Client: The target is a TonB C-terminal domain-containing protein from Brevundimonas, possibly just one domain of it: MAALGAQVTPNWNLNCDMPGMDDLVIRVTVRLSADGQIIGTPRLQDTRNDPTWRAASEAMLRALRATSPFTVPDGFQAQEVPFRFETKRQCGNR

The starting binder is a nanobody, numbered sequentially along its chain: DVQLVESGGGLVQPGGSLRLSCAASGDTSGLGPMGWYRQAPGKQRELVATINLVGRTNYADSVKGRFTISRDNAKNTVYLQMNSLRPEDTAVYYCNASIWDSSYRVTSYWGQGTLVTVSS

Computed backbone of the complex, before any changes:
């Protein structure tokens, strides 16, 4: 069964040349329906105003939009799913 | 505000085909995934098929190989081609769409439904 976070990262597009882009951790909580649809508003755990943080976090929100609905395992119940995404890993695959 | 209008339902014999269409209108900026659900009498509404913004599709096991979902993003329209129809496909079919606003709030919209009856 594929991890839910692994469905998101192919759609997470970062400008890895921005200062500090390889050193961020984005934590976002997403409510998923039993069918893997995103419900309501994804919630970022941290909010910062610096341009690199805003670029990474906005790219994550766009990635979530592009991913929904998720492929979920049989018997999945509607729940909140906390995700943790590292820009280091995303930029290291380049 | 977004409206979803389904069309294409009807009465068909087993083994026949139908094509459903659903057009989204109104404030469709932020339109995300679209899909089809169905509800037979006395049963819960169930997922039939979804298609996301990048064209990735998912199907219920009961319809794989027989139904095909597609979308035309320029027209904000989703289609469901239904082949090899069976009596158990009889249901009201509902179009679903998710809209993401500028604050990334997700709102789900539903059509009024179109009846598909598969009967000899």

Where do they meet?

Consultant: Along a target helix carrying L61, L64, R65 and A66, and the neighbouring loops around G40 and P69. The binder's CDR3 lays W100 against target I38, P42, L64 and R65, while its V106 makes a backbone hydrogen bond with target G40. CDR1 and CDR2 cover the helix end and the following loop. All structures and outcomes here are computed, and none has been checked by experiment.

Client: Each variant builds on the incumbent, the best design so far. Binder G30 in CDR1 grazes target R65, and R105 in CDR3 grazes target G40 and T41. Does G30Y/R105P improve predicted binding?

Consultant: No, it makes it far worse, with no reliable pose. Tyrosine adds bulk and proline restricts the backbone beside V106, so either could be responsible.

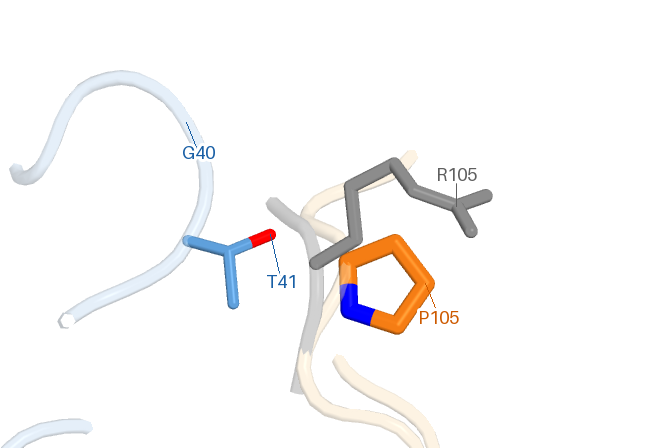
R105P beside target G40 and T41, with the old side chain gray, the new one orange and target residues blue. In every panel, a dashed line is a polar contact in that particular model; the discussion ignores those that don't recur across predictions.

Client: Binder R56 in CDR2 hydrogen-bonds to target T71 and the backbone of T67 and P69. Is predicted binding lost with R56I?

Consultant: Yes, it declines, and the placement becomes uncertain. Isoleucine's side chain cannot donate hydrogen bonds, which probably leaves that target loop without a partner.

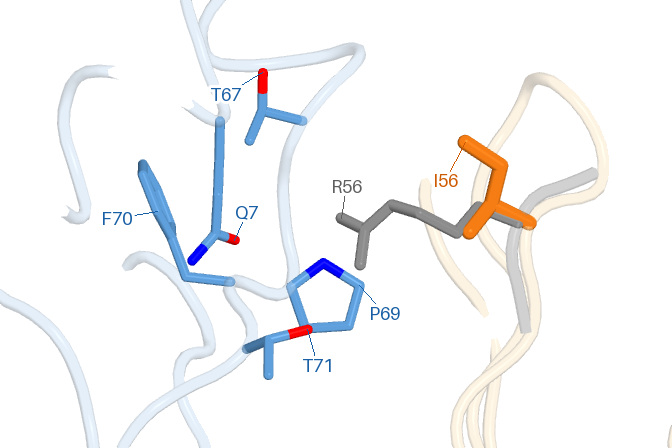
R56I with target Q7, T67, P69 and T71.

Client: R56L/Y104L changes that arginine and the binder's CDR3 tyrosine, which rests on target L61. What does it do to the modelled strength of the complex?

Consultant: It weakens it greatly, and no convincing pose emerges. Polar bonds and aromatic packing are removed together, so I can't apportion the loss.

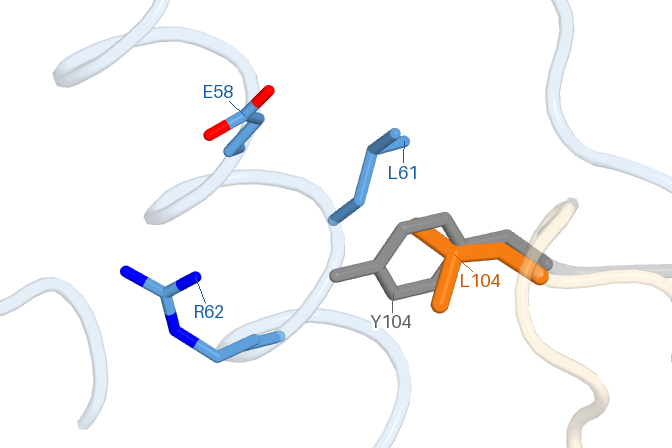
Y104L with target E58, L61 and R62.

Client: Does R56K, again replacing the arginine bonded to target T67, P69 and T71, strengthen or weaken the predicted complex?

Consultant: Neither, so the incumbent stays. Lysine keeps the bond to target T71 but not the backbone bonds, and binder N96 gains one to target Q37. A long, positively charged donor seems sufficient here.

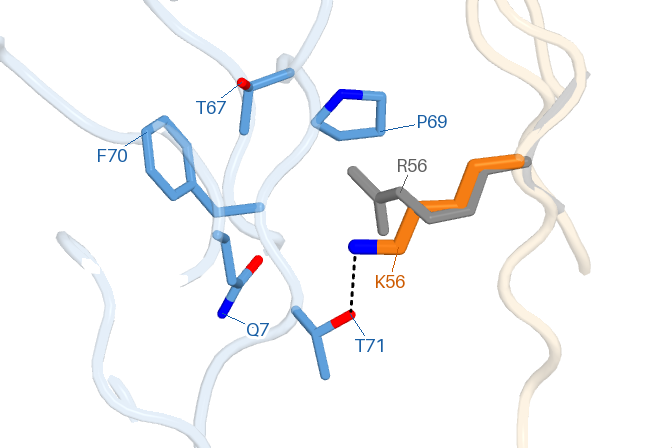
R56K with target Q7, T67, P69 and T71.

Client: Binder Y104 leans on target L61. Does Y104W improve computed binding?

Consultant: No, it becomes much worse, without a dependable pose. Being aromatic is evidently not enough, and the larger double ring may fit poorly against the helix.

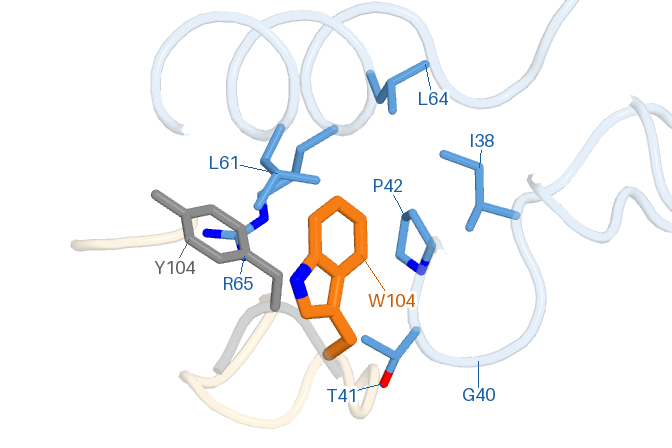
Y104W with target I38, P42, L61, L64 and R65.

Client: Is predicted binding lost with R56L alone, replacing the binder's link to target T67, P69 and T71?

Consultant: Yes, it declines, and the pose is unresolved. Leucine, like isoleucine, lacks the donor that arginine and lysine share. The drop is smaller than with R56L/Y104L, suggesting Y104L added to that loss.

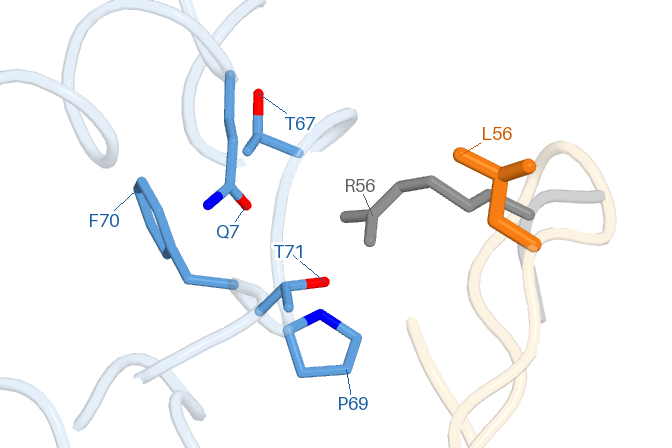
R56L with target Q7, T67, P69 and T71.

Client: What does Y104M, replacing the ring against target L61, do to the complex's expected strength?

Consultant: It weakens it, though less than tryptophan does, and the placement is again doubtful. Flexible methionine may adapt somewhat, but it lacks tyrosine's flat face and hydroxyl.

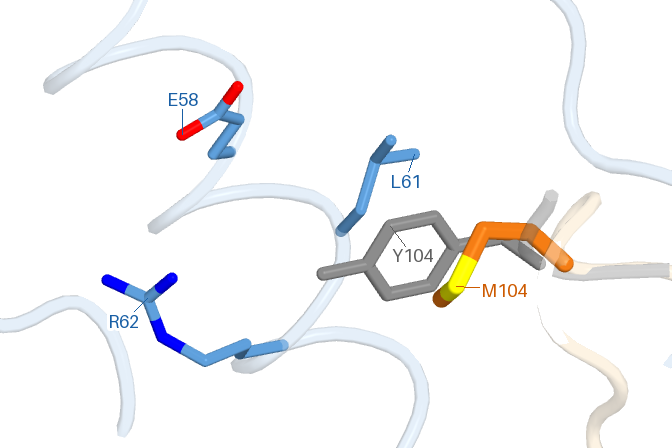
Y104M with target E58, L61 and R62.

Client: In the binder's CDR3, R105 brushes target G40 and T41, while T107 has no lasting contact. Does R105K/T107Y strengthen or weaken the modelled complex?

Consultant: It strengthens it, and this variant becomes the incumbent. K105 brushes the same residues, Y107 has no stable contact either, and framework L47 loses its packing on target D35. The contacts don't explain the gain, and neither replacement can take sole credit.

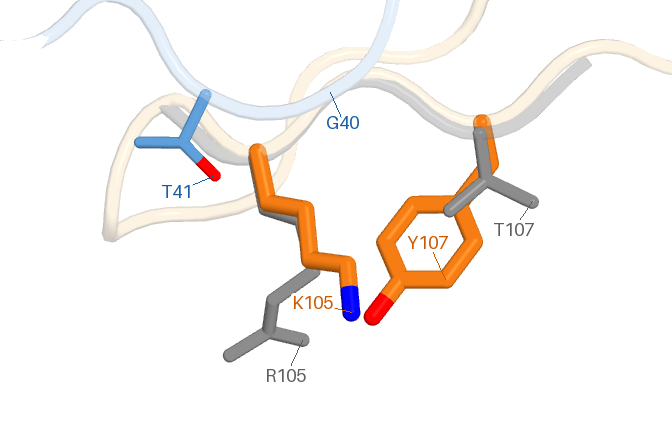
R105K/T107Y with target G40 and T41.

Client: With that pair carried forward, binder Y104 still sits on target L61. Does Y104R improve predicted binding?

Consultant: No, it makes it far worse, with no trustworthy pose. Arginine probably covers leucine poorly, and it would bring positive charge near target R62.

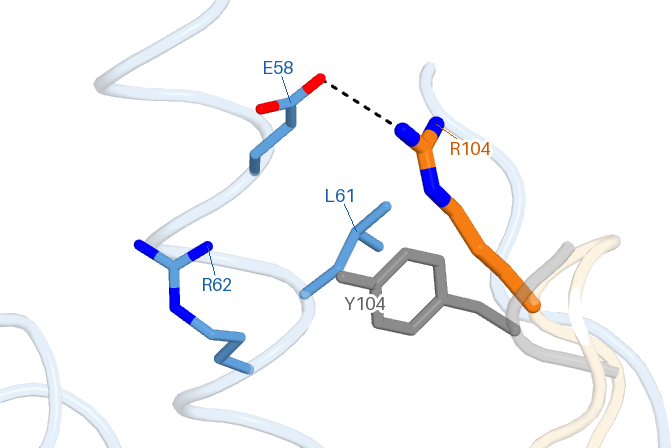
Y104R with target E58, L61 and R62.

Client: Is modelled binding lost with Y104D, the opposite charge at that contact with target L61?

Consultant: Yes, it falls steeply, and the binder finds no clear placement. Aspartate is short and costly to bury. Since both charges fare badly, lost packing is the likelier common cause.

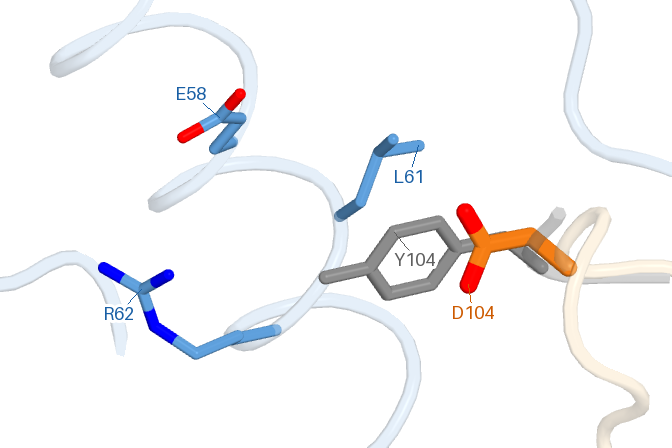
Y104D with target E58, L61 and R62.

Client: Binder L53 in CDR2 lies against target R65. What does L53S do to the computed strength of the complex?

Consultant: It weakens it greatly, leaving the pose uncertain. Arginine's long hydrocarbon stem offers a packing surface, which leucine can presumably cover and small, polar serine cannot.

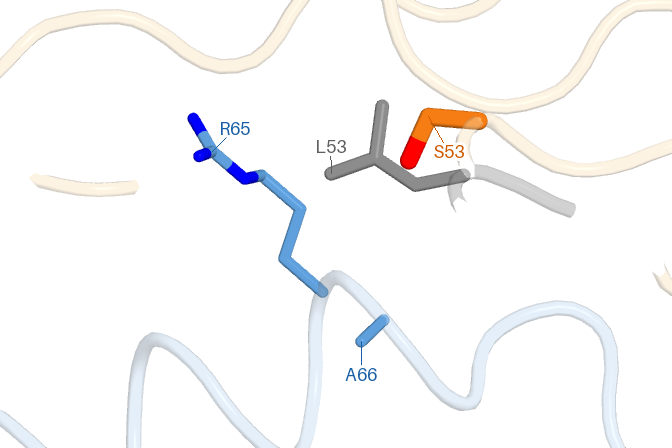
L53S with target R65 and A66.

Client: Binder P33 in CDR1 sits against target S68 and P69. Does P33D strengthen or weaken the predicted complex?

Consultant: It weakens it sharply, with no credible pose. A carboxylate here would probably be shielded from water without a charged partner to compensate.

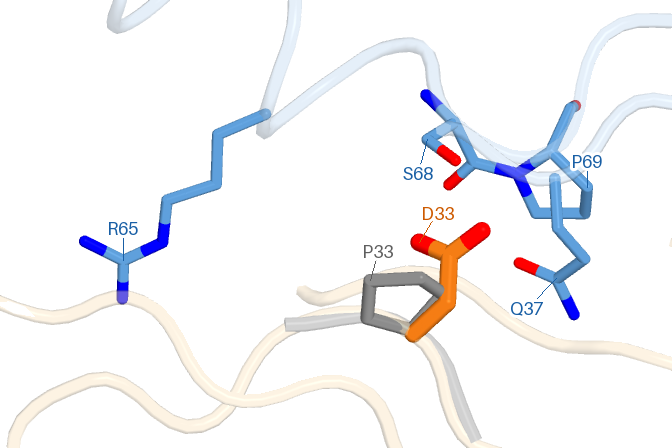
P33D, laid onto the earlier design's pose, with target Q37, R65, S68 and P69.

Client: Binder N52 in CDR2 hydrogen-bonds to the backbone of target A66. Does N52T improve expected binding?

Consultant: Yes, and it joins the incumbent. The hydrogen bond disappears, and T52 only skims target A66, T67, S68 and P69. Compact threonine may suit the helix end better, though the contacts alone don't show why.

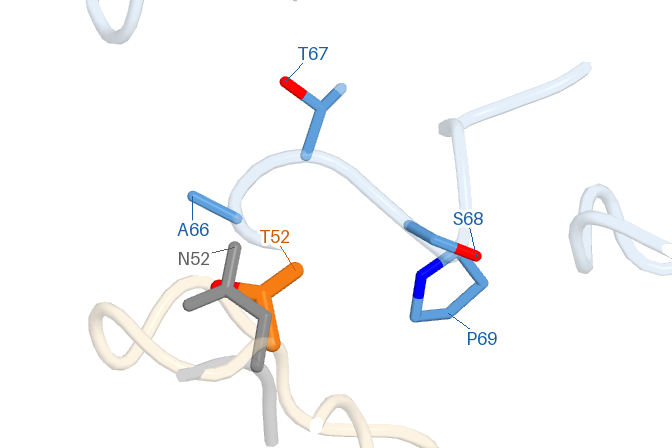
N52T with target A66, T67, S68 and P69.

Client: Y104D/K105R replaces the binder's tyrosine on target L61 and the lysine grazing G40 and T41. Is predicted binding lost?

Consultant: Yes, heavily, and no firm pose remains. Y104D was already very damaging alone, so it probably accounts for this; restoring arginine next door doesn't rescue it.

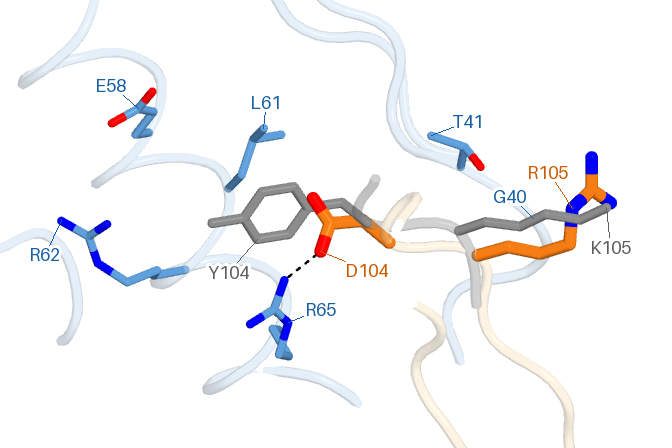
Y104D/K105R with target G40, T41, E58, L61, R62 and R65.

Client: Binder L53 now touches target R65 and A66 only lightly, as does N96 in CDR3 with target Q37. What does L53T/N96G do to the complex's modelled strength?

Consultant: It weakens it greatly, and the placement is unreliable. That echoes L53S, another small polar substitute, but glycine at 96 could also loosen CDR3.

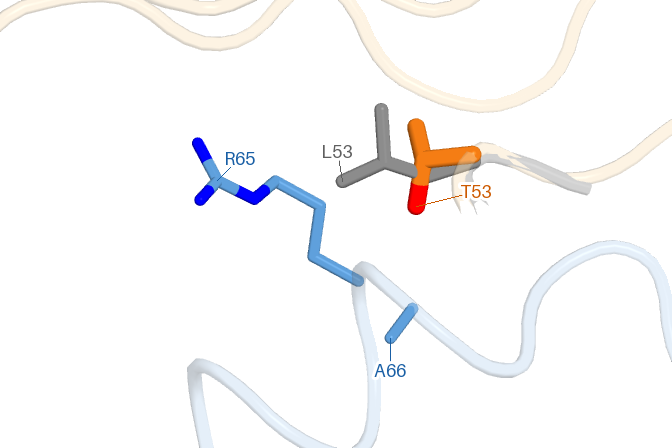
L53T, laid onto the earlier design's pose, with target R65 and A66.

Client: Does Y104L alone, replacing the ring on target L61, strengthen or weaken the computed complex?

Consultant: It weakens it severely, again without a settled pose. Hydrophobicity alone seems insufficient, and branched leucine probably can't reproduce tyrosine's reach and shape.

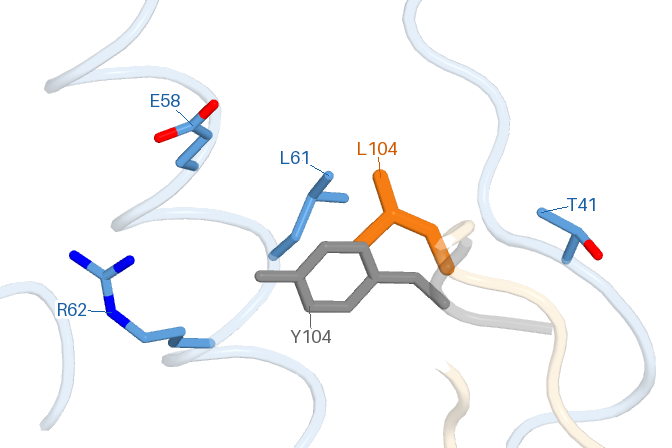
Y104L with target T41, E58, L61 and R62.

Client: Binder V54 in CDR2 just reaches target N11 and A66. Does V54I improve predicted binding?

Consultant: No, it makes it worse. I54 keeps the same faint contacts, and the binder's framework Y37 gains a hydrogen bond to target D35. The extra carbon adds no evident packing, but the contacts don't account for the decline.

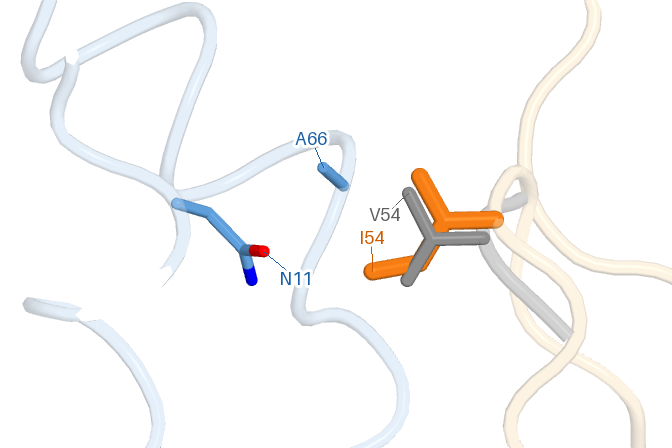
V54I with target N11 and A66.

Client: Binder P33 rests on target S68 and P69, and T52 skims target A66 through P69. Is modelled binding lost with P33G/T52L?

Consultant: Yes, it drops a long way. G33 only grazes target S68 and P69, while L52 presses against T67. Either lost proline packing or added leucine bulk could be responsible; this variant can't separate them.

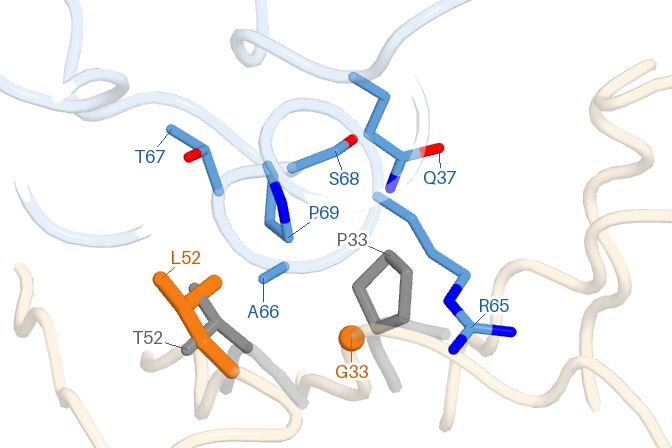
P33G/T52L with target R65, A66, T67, S68 and P69.

Client: What does P33G alone, removing the ring against target S68 and P69, do to the complex's predicted strength?

Consultant: It strengthens it greatly and becomes the incumbent. G33 has only light contact with those residues, but the backbone of binder L31 now hydrogen-bonds to target R65, and binder R56 packs against target Q7. Glycine may let CDR1 settle closer, which aspartate would not. It also identifies T52L as the harmful replacement in the previous variant, perhaps through crowding.

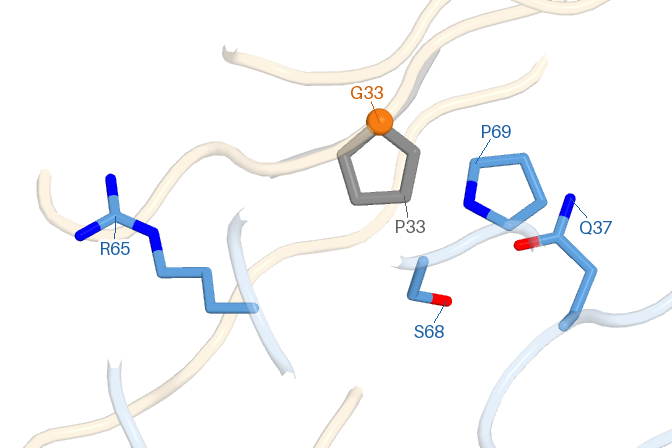
P33G with target Q37, R65, S68 and P69.

Client: Which design is best overall?

Consultant: The one carrying P33G/N52T/R105K/T107Y, predicted to bind far better than the start, with a confidently modelled interface: DVQLVESGGGLVQPGGSLRLSCAASGDTSGLGGMGWYRQAPGKQRELVATITLVGRTNYADSVKGRFTISRDNAKNTVYLQMNSLRPEDTAVYYCNASIWDSSYKVYSYWGQGTLVTVSS

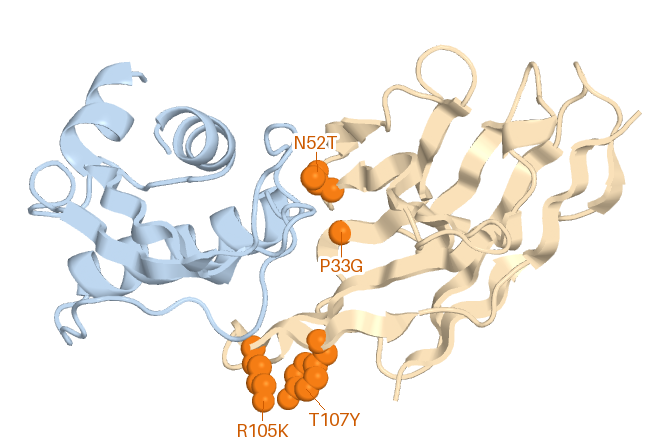
The whole final complex, with the target pale blue, the binder pale orange and side chains that differ from the start as orange spheres.

Client: So what does this target want from a binder?

Consultant: The predictions favor a CDR3 with tyrosine at 104, covering target L61 and R62. Beside it, binder W100 fills the patch formed by target I38, P42, L64 and R65, and V106 packs on I38 and pairs with the G40 backbone, though neither was varied. K105 and Y107 are supported only as a pair.

In CDR1 and CDR2, they favor glycine at 33 and compact threonine at 52 near target S68 and P69, leucine at 53 by R65, and valine at 54. Position 56 suits a long, positive donor; in the final model its arginine bonds to target Q7.

Around that core, binder Y37 and N96 hydrogen-bond to target Q37, while binder L47 and T50 rest on target D35 and P69, respectively. Binder D61 lies near the like-charged target D74, a possible repulsion that remains unexplored.

The predictions argue against every substitute tried for Y104, aliphatic residues at 56, aspartate at 33, serine at 53, and extra bulk at 52 or 54. Near the helix end, they favor small side chains even at the cost of a direct contact.